Student: The target is a DUF3303 family protein from the Terrabacteria group, possibly just one domain of it. Its sequence is MLFQVNYTTRAGGSAKENEESAKRTLALFSKWSPPAGMDVKSFHARADGRGGTVVVETDDVKVLLDGPSKFGAINEFEVVPVIDIAEAVPILTEGIAWTESIS

The starting design is a 75-residue minibinder: SDDDDDYTEEELDEVLEEFEEELADEAEDFKKNPFWQKMAKRNGLPDFSDDPDDFTAFIADFFYAMIRFRLARRR

Predicted complex (target, then binder):
């Protein structure tokens, strides 16, 4: 099952506070790896530099809490279940057809 | 950058030198981390396992960019 994990860097502070936050971010990332049961499919930085987007596959949604639990002080997280567009279109089409069949 | 909290170019250079010294442990951790090795290969990044000085410079440049980005966000 696929999830899009969006994280944004918490803003604020002086130049010195931002330096310390950057050091903390790298210290955490350098030692981080996905928990068992999480398969990272892609990992991209946002082009505006405010965070990143990770697509993960897992059968156990509890592993998705790993990132927020470890990085929550420096990042805000949004975790969204997603579906390949090729799989979504037939489902959406069938839903529309059902709606149109109701008189 | 003229704000009291902003770094001048000279100050940023000093910060980078300190970062390179402080980043040595983090650079080692990144090089040993199989997940980041896999992501580097997947994204076409250099294989850092063989050249630690290149990785330290890359991390220092990344920190420098992050600091300048965060300073720009204040404006």
């Amino acid at each position: 099952m696929l999830f899009q994990v969006n994280y944004t860097t918490r803003a604020g502070g002086s130049a010195k506070e931002n330096e310390e936050s950057a050091k903390r971010t790298l210290a955490l990332f350098s030692k981080w790896s996905p928990p068992a049961g999480m398969d990272v499919k892609s990992f991209h930085a946002r082009a505006d530099g405010r965070g990143g987007t990770v697509v993960v596959e897992t059968d156990d949604v509890k592993v998705l809490l790993d990132g927020p639990s470890k990085f929550g002080a420096i990042n805000e997280f949004e975790v969204v279940p997603v579906i390949d567009i090729a799989e979504a279109v037939p489902i959406l089409t069938e839903g529309i057809a059902w709606t149109e069949s109701i008189s | 950058s003229d704000d009291d909290d902003d770094y001048t170019e000279e100050e940023l250079d000093e910060v980078l030198e300190e970062f390179e010294e402080e980043l040595a442990d983090e650079a080692e951790d990144f090089k040993k981390n199989p997940f980041w090795q896999k992501m580097a290969k997947r994204n076409g990044l250099p294989d850092f396992s063989d050249d630690p000085d290149d990785f330290t410079a890359f991390i220092a440049d990344f920190f420098y960019a992050m600091i300048r980005f965060r300073l720009a966000r204040r404006r």

Where does it sit?

Tutor: Its helices lie along the target helix bearing A22, L26 and F29, and reach the neighboring loops and the strand around target F43. All structures and outcomes here are computed, and none is confirmed by experiment.

Student: The first binder mutant is M39I+A65P+R70K. M39 touches target V40, A65 has no steady partner, and R70 hydrogen-bonds to target N18 and S21. Is it predicted to be stronger or weaker than the start?

Tutor: Much stronger, and it becomes the reference that later mutants build on. I39 rests against target F43, and P65 grazes the target loop around A47. K70 hydrogen-bonds to target T9, S21 and the R10 backbone, while binder F62 gains target F43 and H44. Lysine may fit that polar niche better, but the credit cannot be divided.

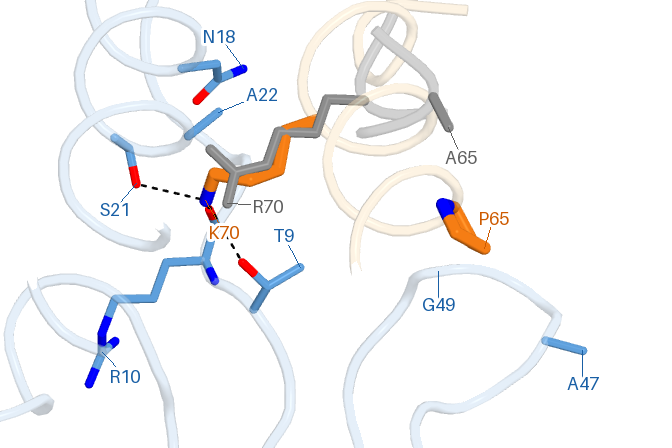
R70K and A65P near target T9, R10, S21 and A47, with old side chains gray, new ones orange and target residues blue. The close-ups each come from a single predicted structure, whose polar contacts are dashed; a bond that most other predictions lack is treated as absent in the text.

Student: In Y7F+F69K+K70Y, Y7 has no steady partner, F69 lies against target T9, A11, G49 and R50, and K70 makes those hydrogen bonds. True or false: predicted binding falls below the reference.

Tutor: True, far below. F7 and K69 hold no lasting contact, and Y70 moves to target E19. Losing both the ring's packing and the lysine's bonds probably loosens this end.

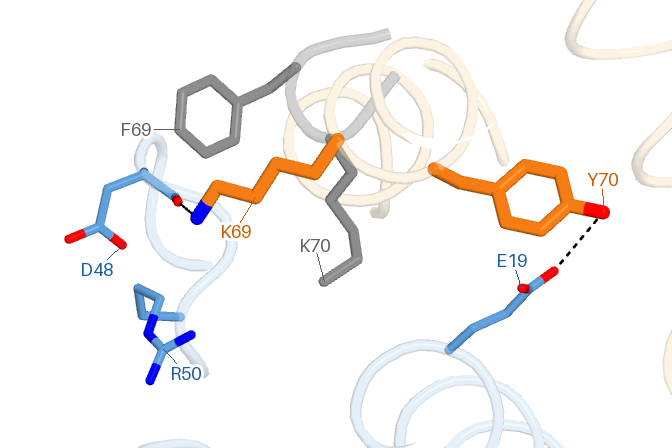
K70Y and F69K with target E19, D48 and R50, the old binder overlaid on the new pose.

Student: D4 is free of the target, F19 covers target E19, A22 and K23, and P65 skims the loop. Following D4H+F19L+P65H, how does predicted binding compare?

Tutor: It is worse. L19 keeps only target K23, while H4 and H65 merely brush target A15 and G49. Leucine may be too small to span that stretch of helix.

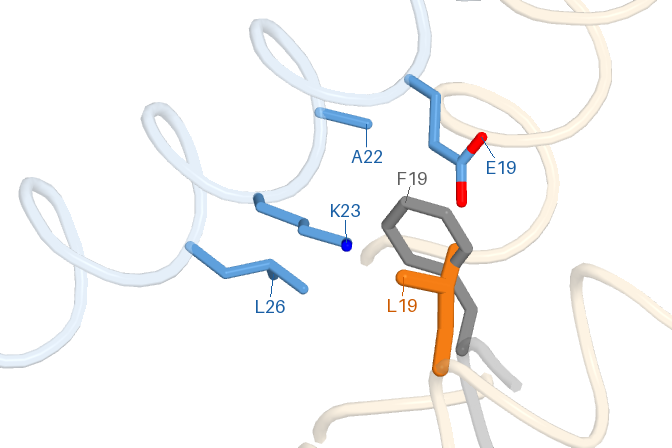
F19L with target E19, A22, K23 and L26.

Student: V15 grazes target E19, F30 contacts target F29 and S30, and F35 nestles among target W32, P34, V40 and F43. Is V15H+F30T+F35W a stronger or weaker binder in the model?

Tutor: Far weaker, with no reliable placement to read contacts from. Threonine may cover too little, or tryptophan may crowd its niche.

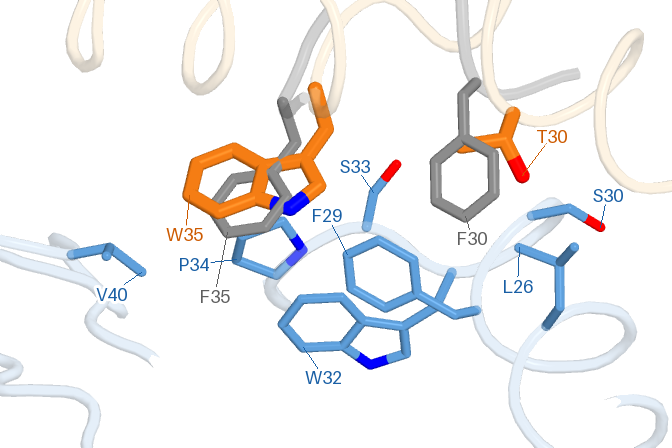
F35W and F30T with target F29, S30, W32, P34 and V40.

Student: D4G+K38R+F69L changes the unengaged D4, K38 at the edge of target D39 and V40, and F69 beside target G49 and R50. True or false: expected binding drops.

Tutor: True, sharply. None of the new residues finds a steady partner, and binder F62 loses target H44 and A45. Position 69 may need a flat ring, since greasy leucine does not hold the loops here.

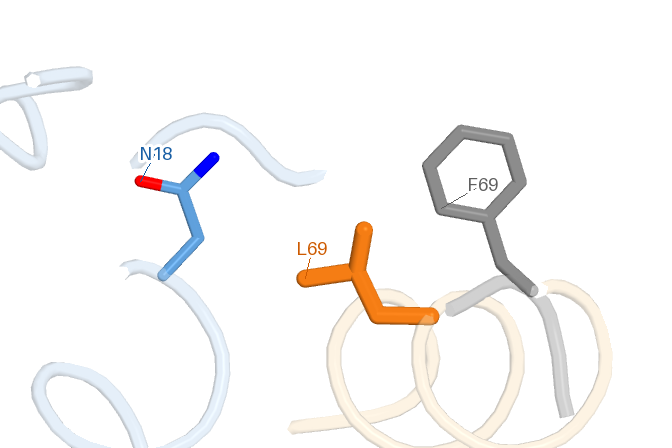
F69L with target N18, the old binder overlaid on the new pose.

Student: L23 touches target L26, F35 sits by target W32 and V40, and F63 meets target L26 and F29. How does L23E+F35R+F63T compare in the prediction?

Tutor: It binds much worse, and its position is uncertain. Charged and polar groups facing a hydrophobic surface would give up water for little return, which is the likely trouble.

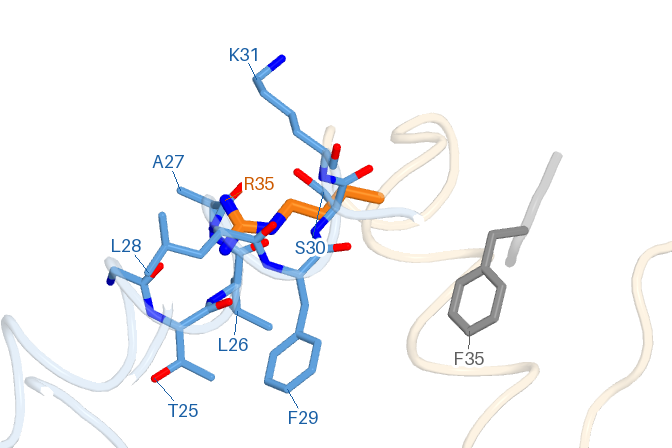
F35R with target residues R24 to K31, the mutant overlaid on the earlier pose.

Student: F19 spans target E19, A22 and K23, and F62 lies along target F43, H44 and A45. Stronger or weaker predicted binding for F19M+F62Y?

Tutor: Weaker. M19 lets go of target E19, and Y62 retains only target F43. Methionine lacks the ring's breadth, and the added hydroxyl may fit poorly against the strand; either could be responsible.

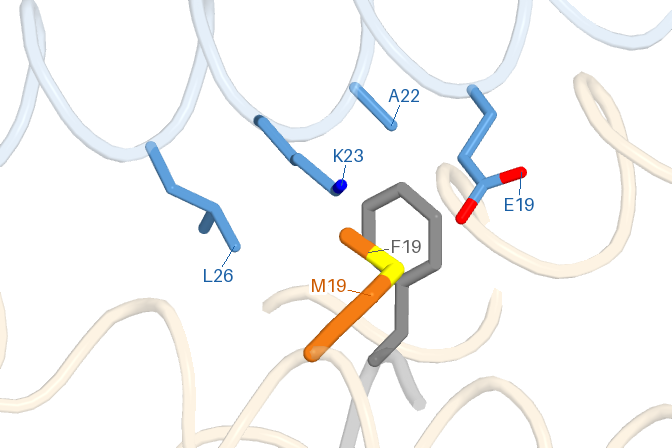
F19M with target E19, A22, K23 and L26.

Student: Take N33K+R42Q+F69Y. N33 hydrogen-bonds to the target backbone at S30 and W32, R42 does so at V40 and K41, and F69 lies between the target's A11 and G49 loops. True or false: predicted binding suffers.

Tutor: False; it improves, and this is the new reference. Y69 keeps the ring's partners, K33 bonds to the target K31 backbone, and Q42 barely reaches target K41 and S42. Binder K38 now bonds to the target V40 backbone. Tyrosine may suit those polar loops, though no substitution is isolated.

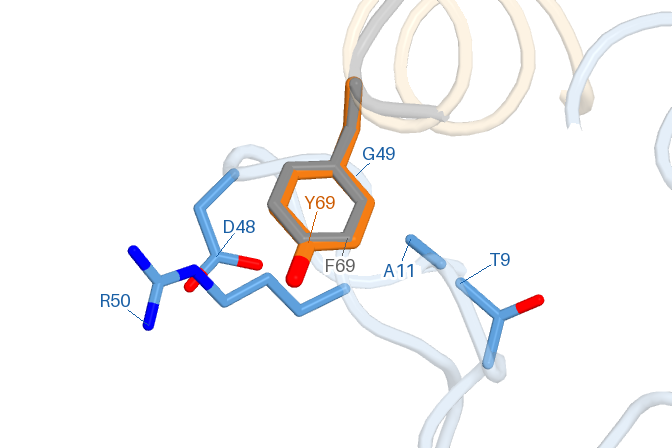
F69Y with target T9, A11, D48, G49 and R50.

Student: F19 now covers target E19, A22, K23 and L26, and F30 touches target F29 and S30. After F19L+F30T, where does modelled binding stand?

Tutor: Well below the reference. The binder shifts, L19 holds only target L26, T30 loses steady contact, and binder D29 loses its salt bridge to target K31. The two rings probably help keep the binder in register.

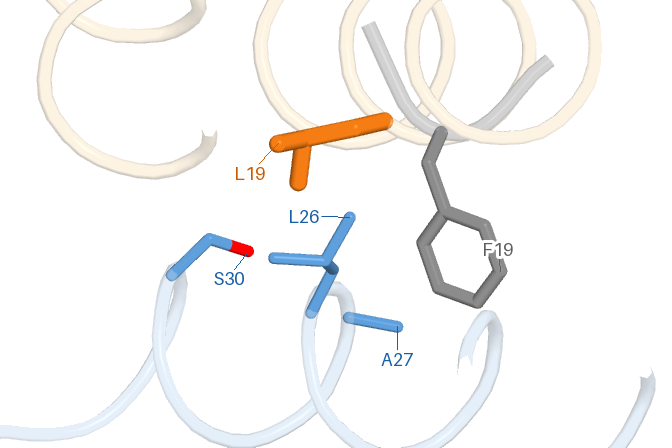
F19L with target L26, A27 and S30, the old binder overlaid on the new pose.

Student: V15 leans on target E19, and F63 on target L26 and F29. Does V15A+F63D come out stronger or weaker in the prediction?

Tutor: Much weaker, without a trustworthy pose. A carboxylate against that hydrophobic pair is the likelier cause, although alanine also removes some packing surface.

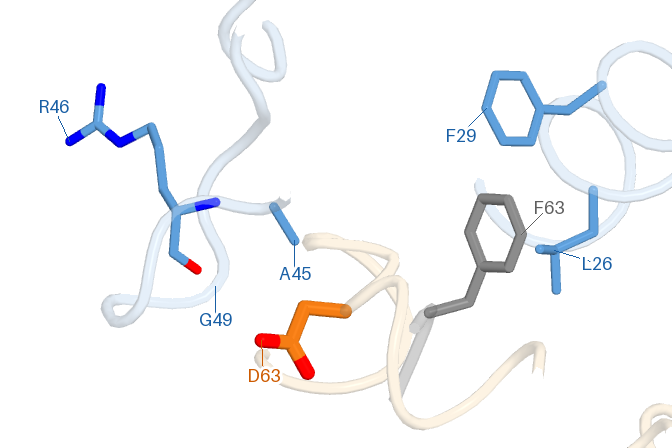
F63D with target L26, F29, A45, R46 and G49.

Student: R68Y+A72T alters residues with no steady target contact. True or false: it is expected to bind less well than the reference.

Tutor: False; it is predicted to bind better, and both substitutions are carried forward. Neither Y68 nor T72 engages the target, so the contacts do not explain the gain.

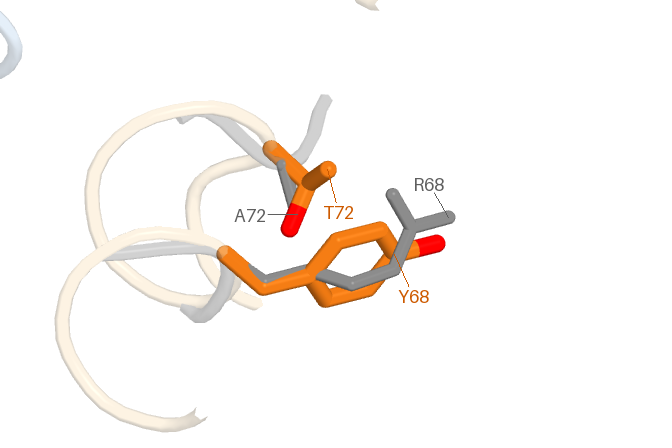
R68Y and A72T, with no target residue close enough to draw.

Student: D5 touches target S14, while E28 and R74 have no regular partners. How does D5N+E28K+R74P compare in computed binding?

Tutor: It is comparable, so the reference stays. N5 brushes target A15, K28 remains unengaged, and the P74 backbone hydrogen-bonds to target R50. These peripheral positions seem tolerant.

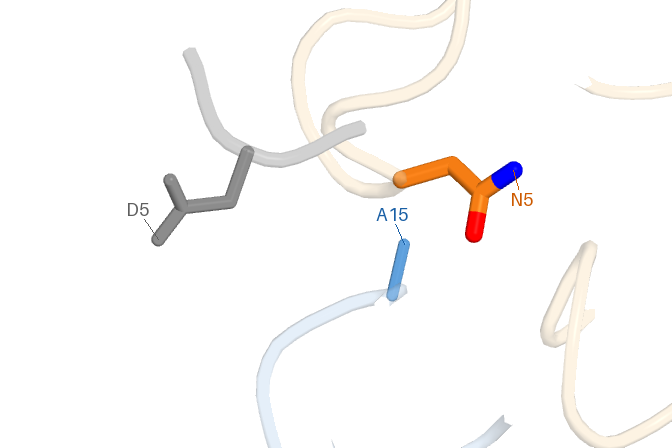
D5N with target A15, the old binder overlaid on the new pose.

Student: D5N+F30L+R74P again changes D5 by target S14 and the free R74, along with F30 on target F29 and S30. Stronger or weaker, as predicted?

Tutor: Weaker. N5 stays on target S14, P74 has no partner, and L30 keeps only target S30. Binder D29 and K33 both release target K31. Since D5N and R74P are tolerated in the previous mutant, F30L is the main suspect.

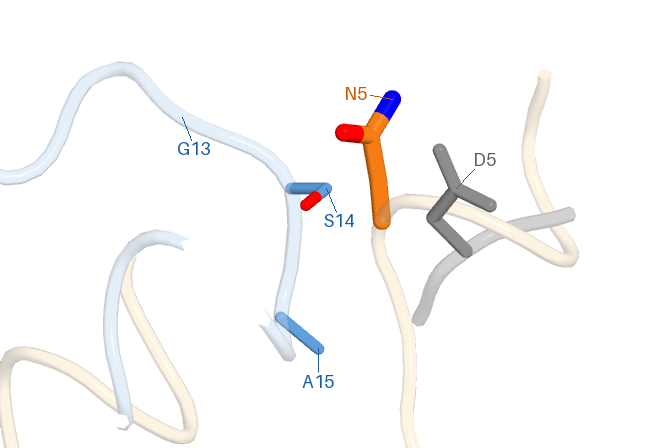
D5N with target G13, S14 and A15.

Student: K70 hydrogen-bonds to target T9, R10 and S21, and R74 is unattached. True or false: K70L+R74D lowers predicted affinity.

Tutor: True, by a wide margin. L70 fills much the same space and keeps a backbone bond to target N18, but the other hydrogen bonds vanish. D74 has no steady partner. The niche apparently wants a donor as well as bulk, though the charge reversal at 74 may contribute.

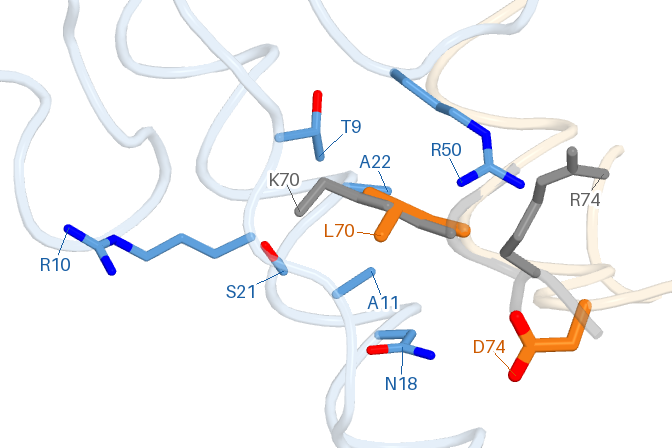
K70L and R74D with target T9, R10, N18, S21 and R50.

Student: E22 rests on target K23, and F30 on target F29 and S30. Following E22L+F30M, how does the modelled binding compare?

Tutor: It is about level, and the reference is unchanged. L22 still meets target K23, and M30 keeps target S30, to which binder E26 gains a hydrogen bond. Like leucine, methionine loses target F29, so that contact alone cannot decide the outcome. Its flexibility may help, or E22L may compensate.

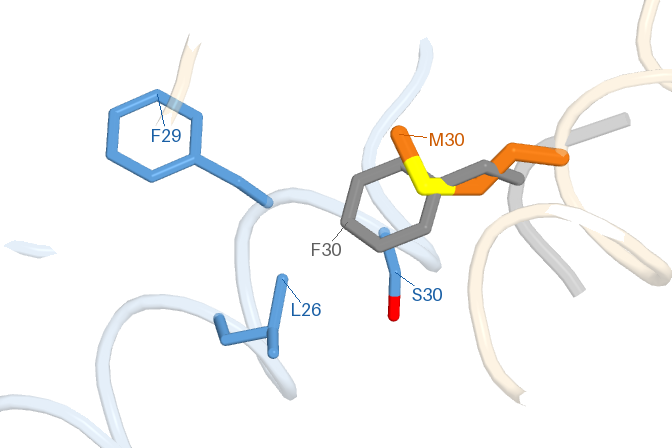
F30M with target L26, F29 and S30.

Student: I39 contacts target F43, F62 the target strand from F43 to A45, and M66 target A22 and T25. Is I39V+F62S+M66K expected to be stronger or weaker?

Tutor: Far weaker, and no dependable complex emerges. Shrinking two hydrophobic side chains and charging another probably hollows out the center of the interface.

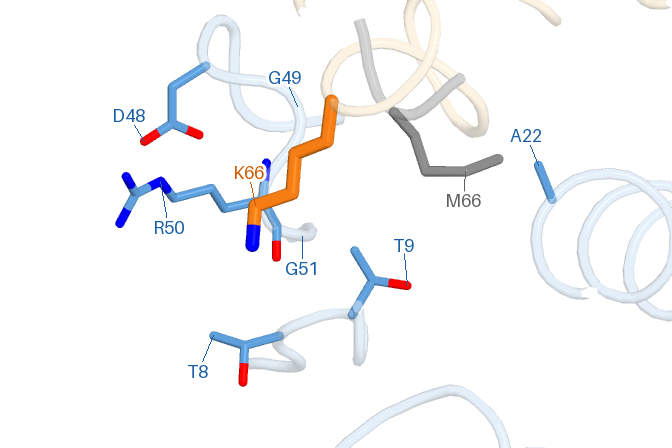
M66K with target T9, A22, G49 and R50, the mutant overlaid on the earlier pose.

Student: F35 touches target W32, P34, V40 and F43, F62 follows the strand, and I67 grazes target A22 and L26. True or false: F35L+F62Y+I67V falls short of the reference in predicted binding.

Tutor: True, far short. L35 and binder W36 both lose target F43, Y62 loses target H44, and V67 only skims target A22. Thinner packing around target F43 is a plausible cause, and both mutants carrying F62Y lose the H44 contact.

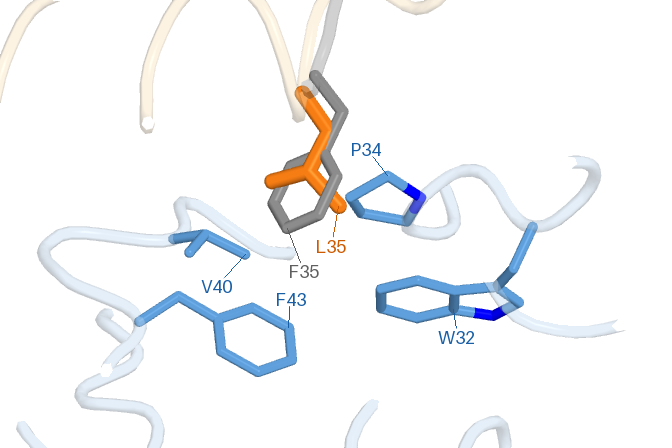
F35L with target W32, P34, V40 and F43.

Student: E26 lightly touches target L26 and A27, and F30 meets target F29 and S30. How does E26D+F30K fare in the model?

Tutor: It binds much worse. Neither new residue keeps a steady contact, the binder slides, and its F19 leaves target E19 and A22. Lysine, like threonine, seems a poor substitute for a large nonpolar group at 30.

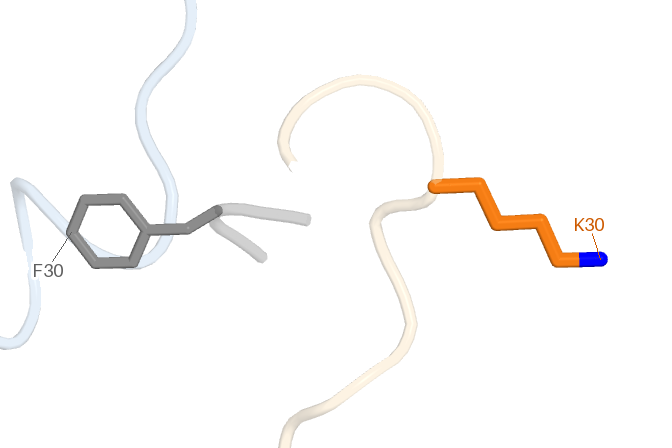
F30K, the old binder overlaid on the new pose, with no target residue close enough to draw.

Student: F63 sits on target L26 and F29, and R74 has no steady partner. Stronger or weaker predicted binding for F63E+R74K?

Tutor: Much weaker, with no convincing pose. R74K is conservative and peripheral, so the evidence points to F63E. Mutants with threonine or aspartate at 63 lose their pose too, suggesting this patch needs a hydrophobic partner.

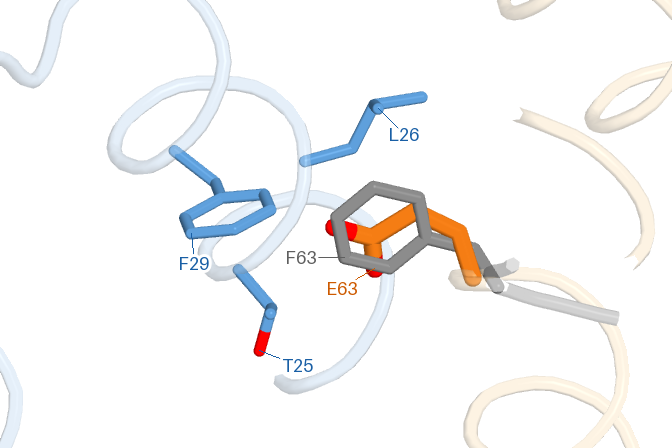
F63E with target T25, L26 and F29.

Student: Which design is best overall?

Tutor: The one carrying M39I+A65P+R70K, N33K+R42Q+F69Y and R68Y+A72T. It has a confidently modelled interface and is predicted to bind far better than the start: SDDDDDYTEEELDEVLEEFEEELADEAEDFKKKPFWQKIAKQNGLPDFSDDPDDFTAFIADFFYPMIYYKLTRRR

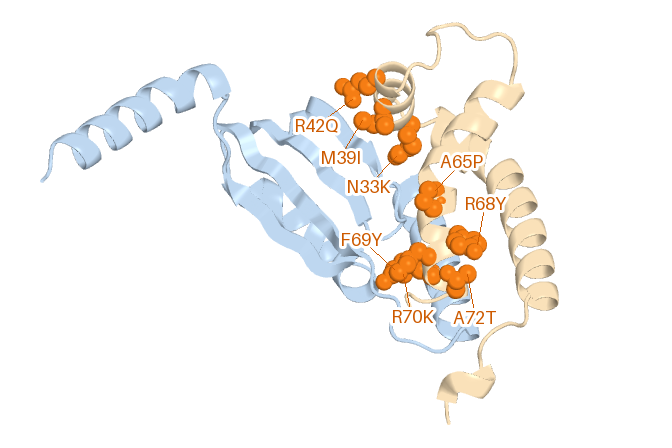
The final complex, with the target pale blue, the binder pale orange and side chains that differ from the start as orange spheres.

Student: So what does this target want from a binder?

Tutor: The predictions favor broad hydrophobic coverage, though most evidence comes from combined substitutions. Along the target helix, that means phenylalanine at binder 19 over target A22 and K23, at 63 on target L26 and F29, and at 30, where methionine may also serve. Around target F43, they favor binder F35 and F62, accompanied by W36 and I39, with M66 nearby on the helix.

At the target's loops, they favor an aromatic ring at binder 69, tyrosine in the best design, and lysine at 70 to bond with target T9, R10 and S21. Binder 5, 28 and 74 appear more forgiving. The changes to avoid are charged or small polar residues on the hydrophobic face, leucine in place of the contacting rings, tyrosine at 62, and loss of the hydrogen-bond donor at 70.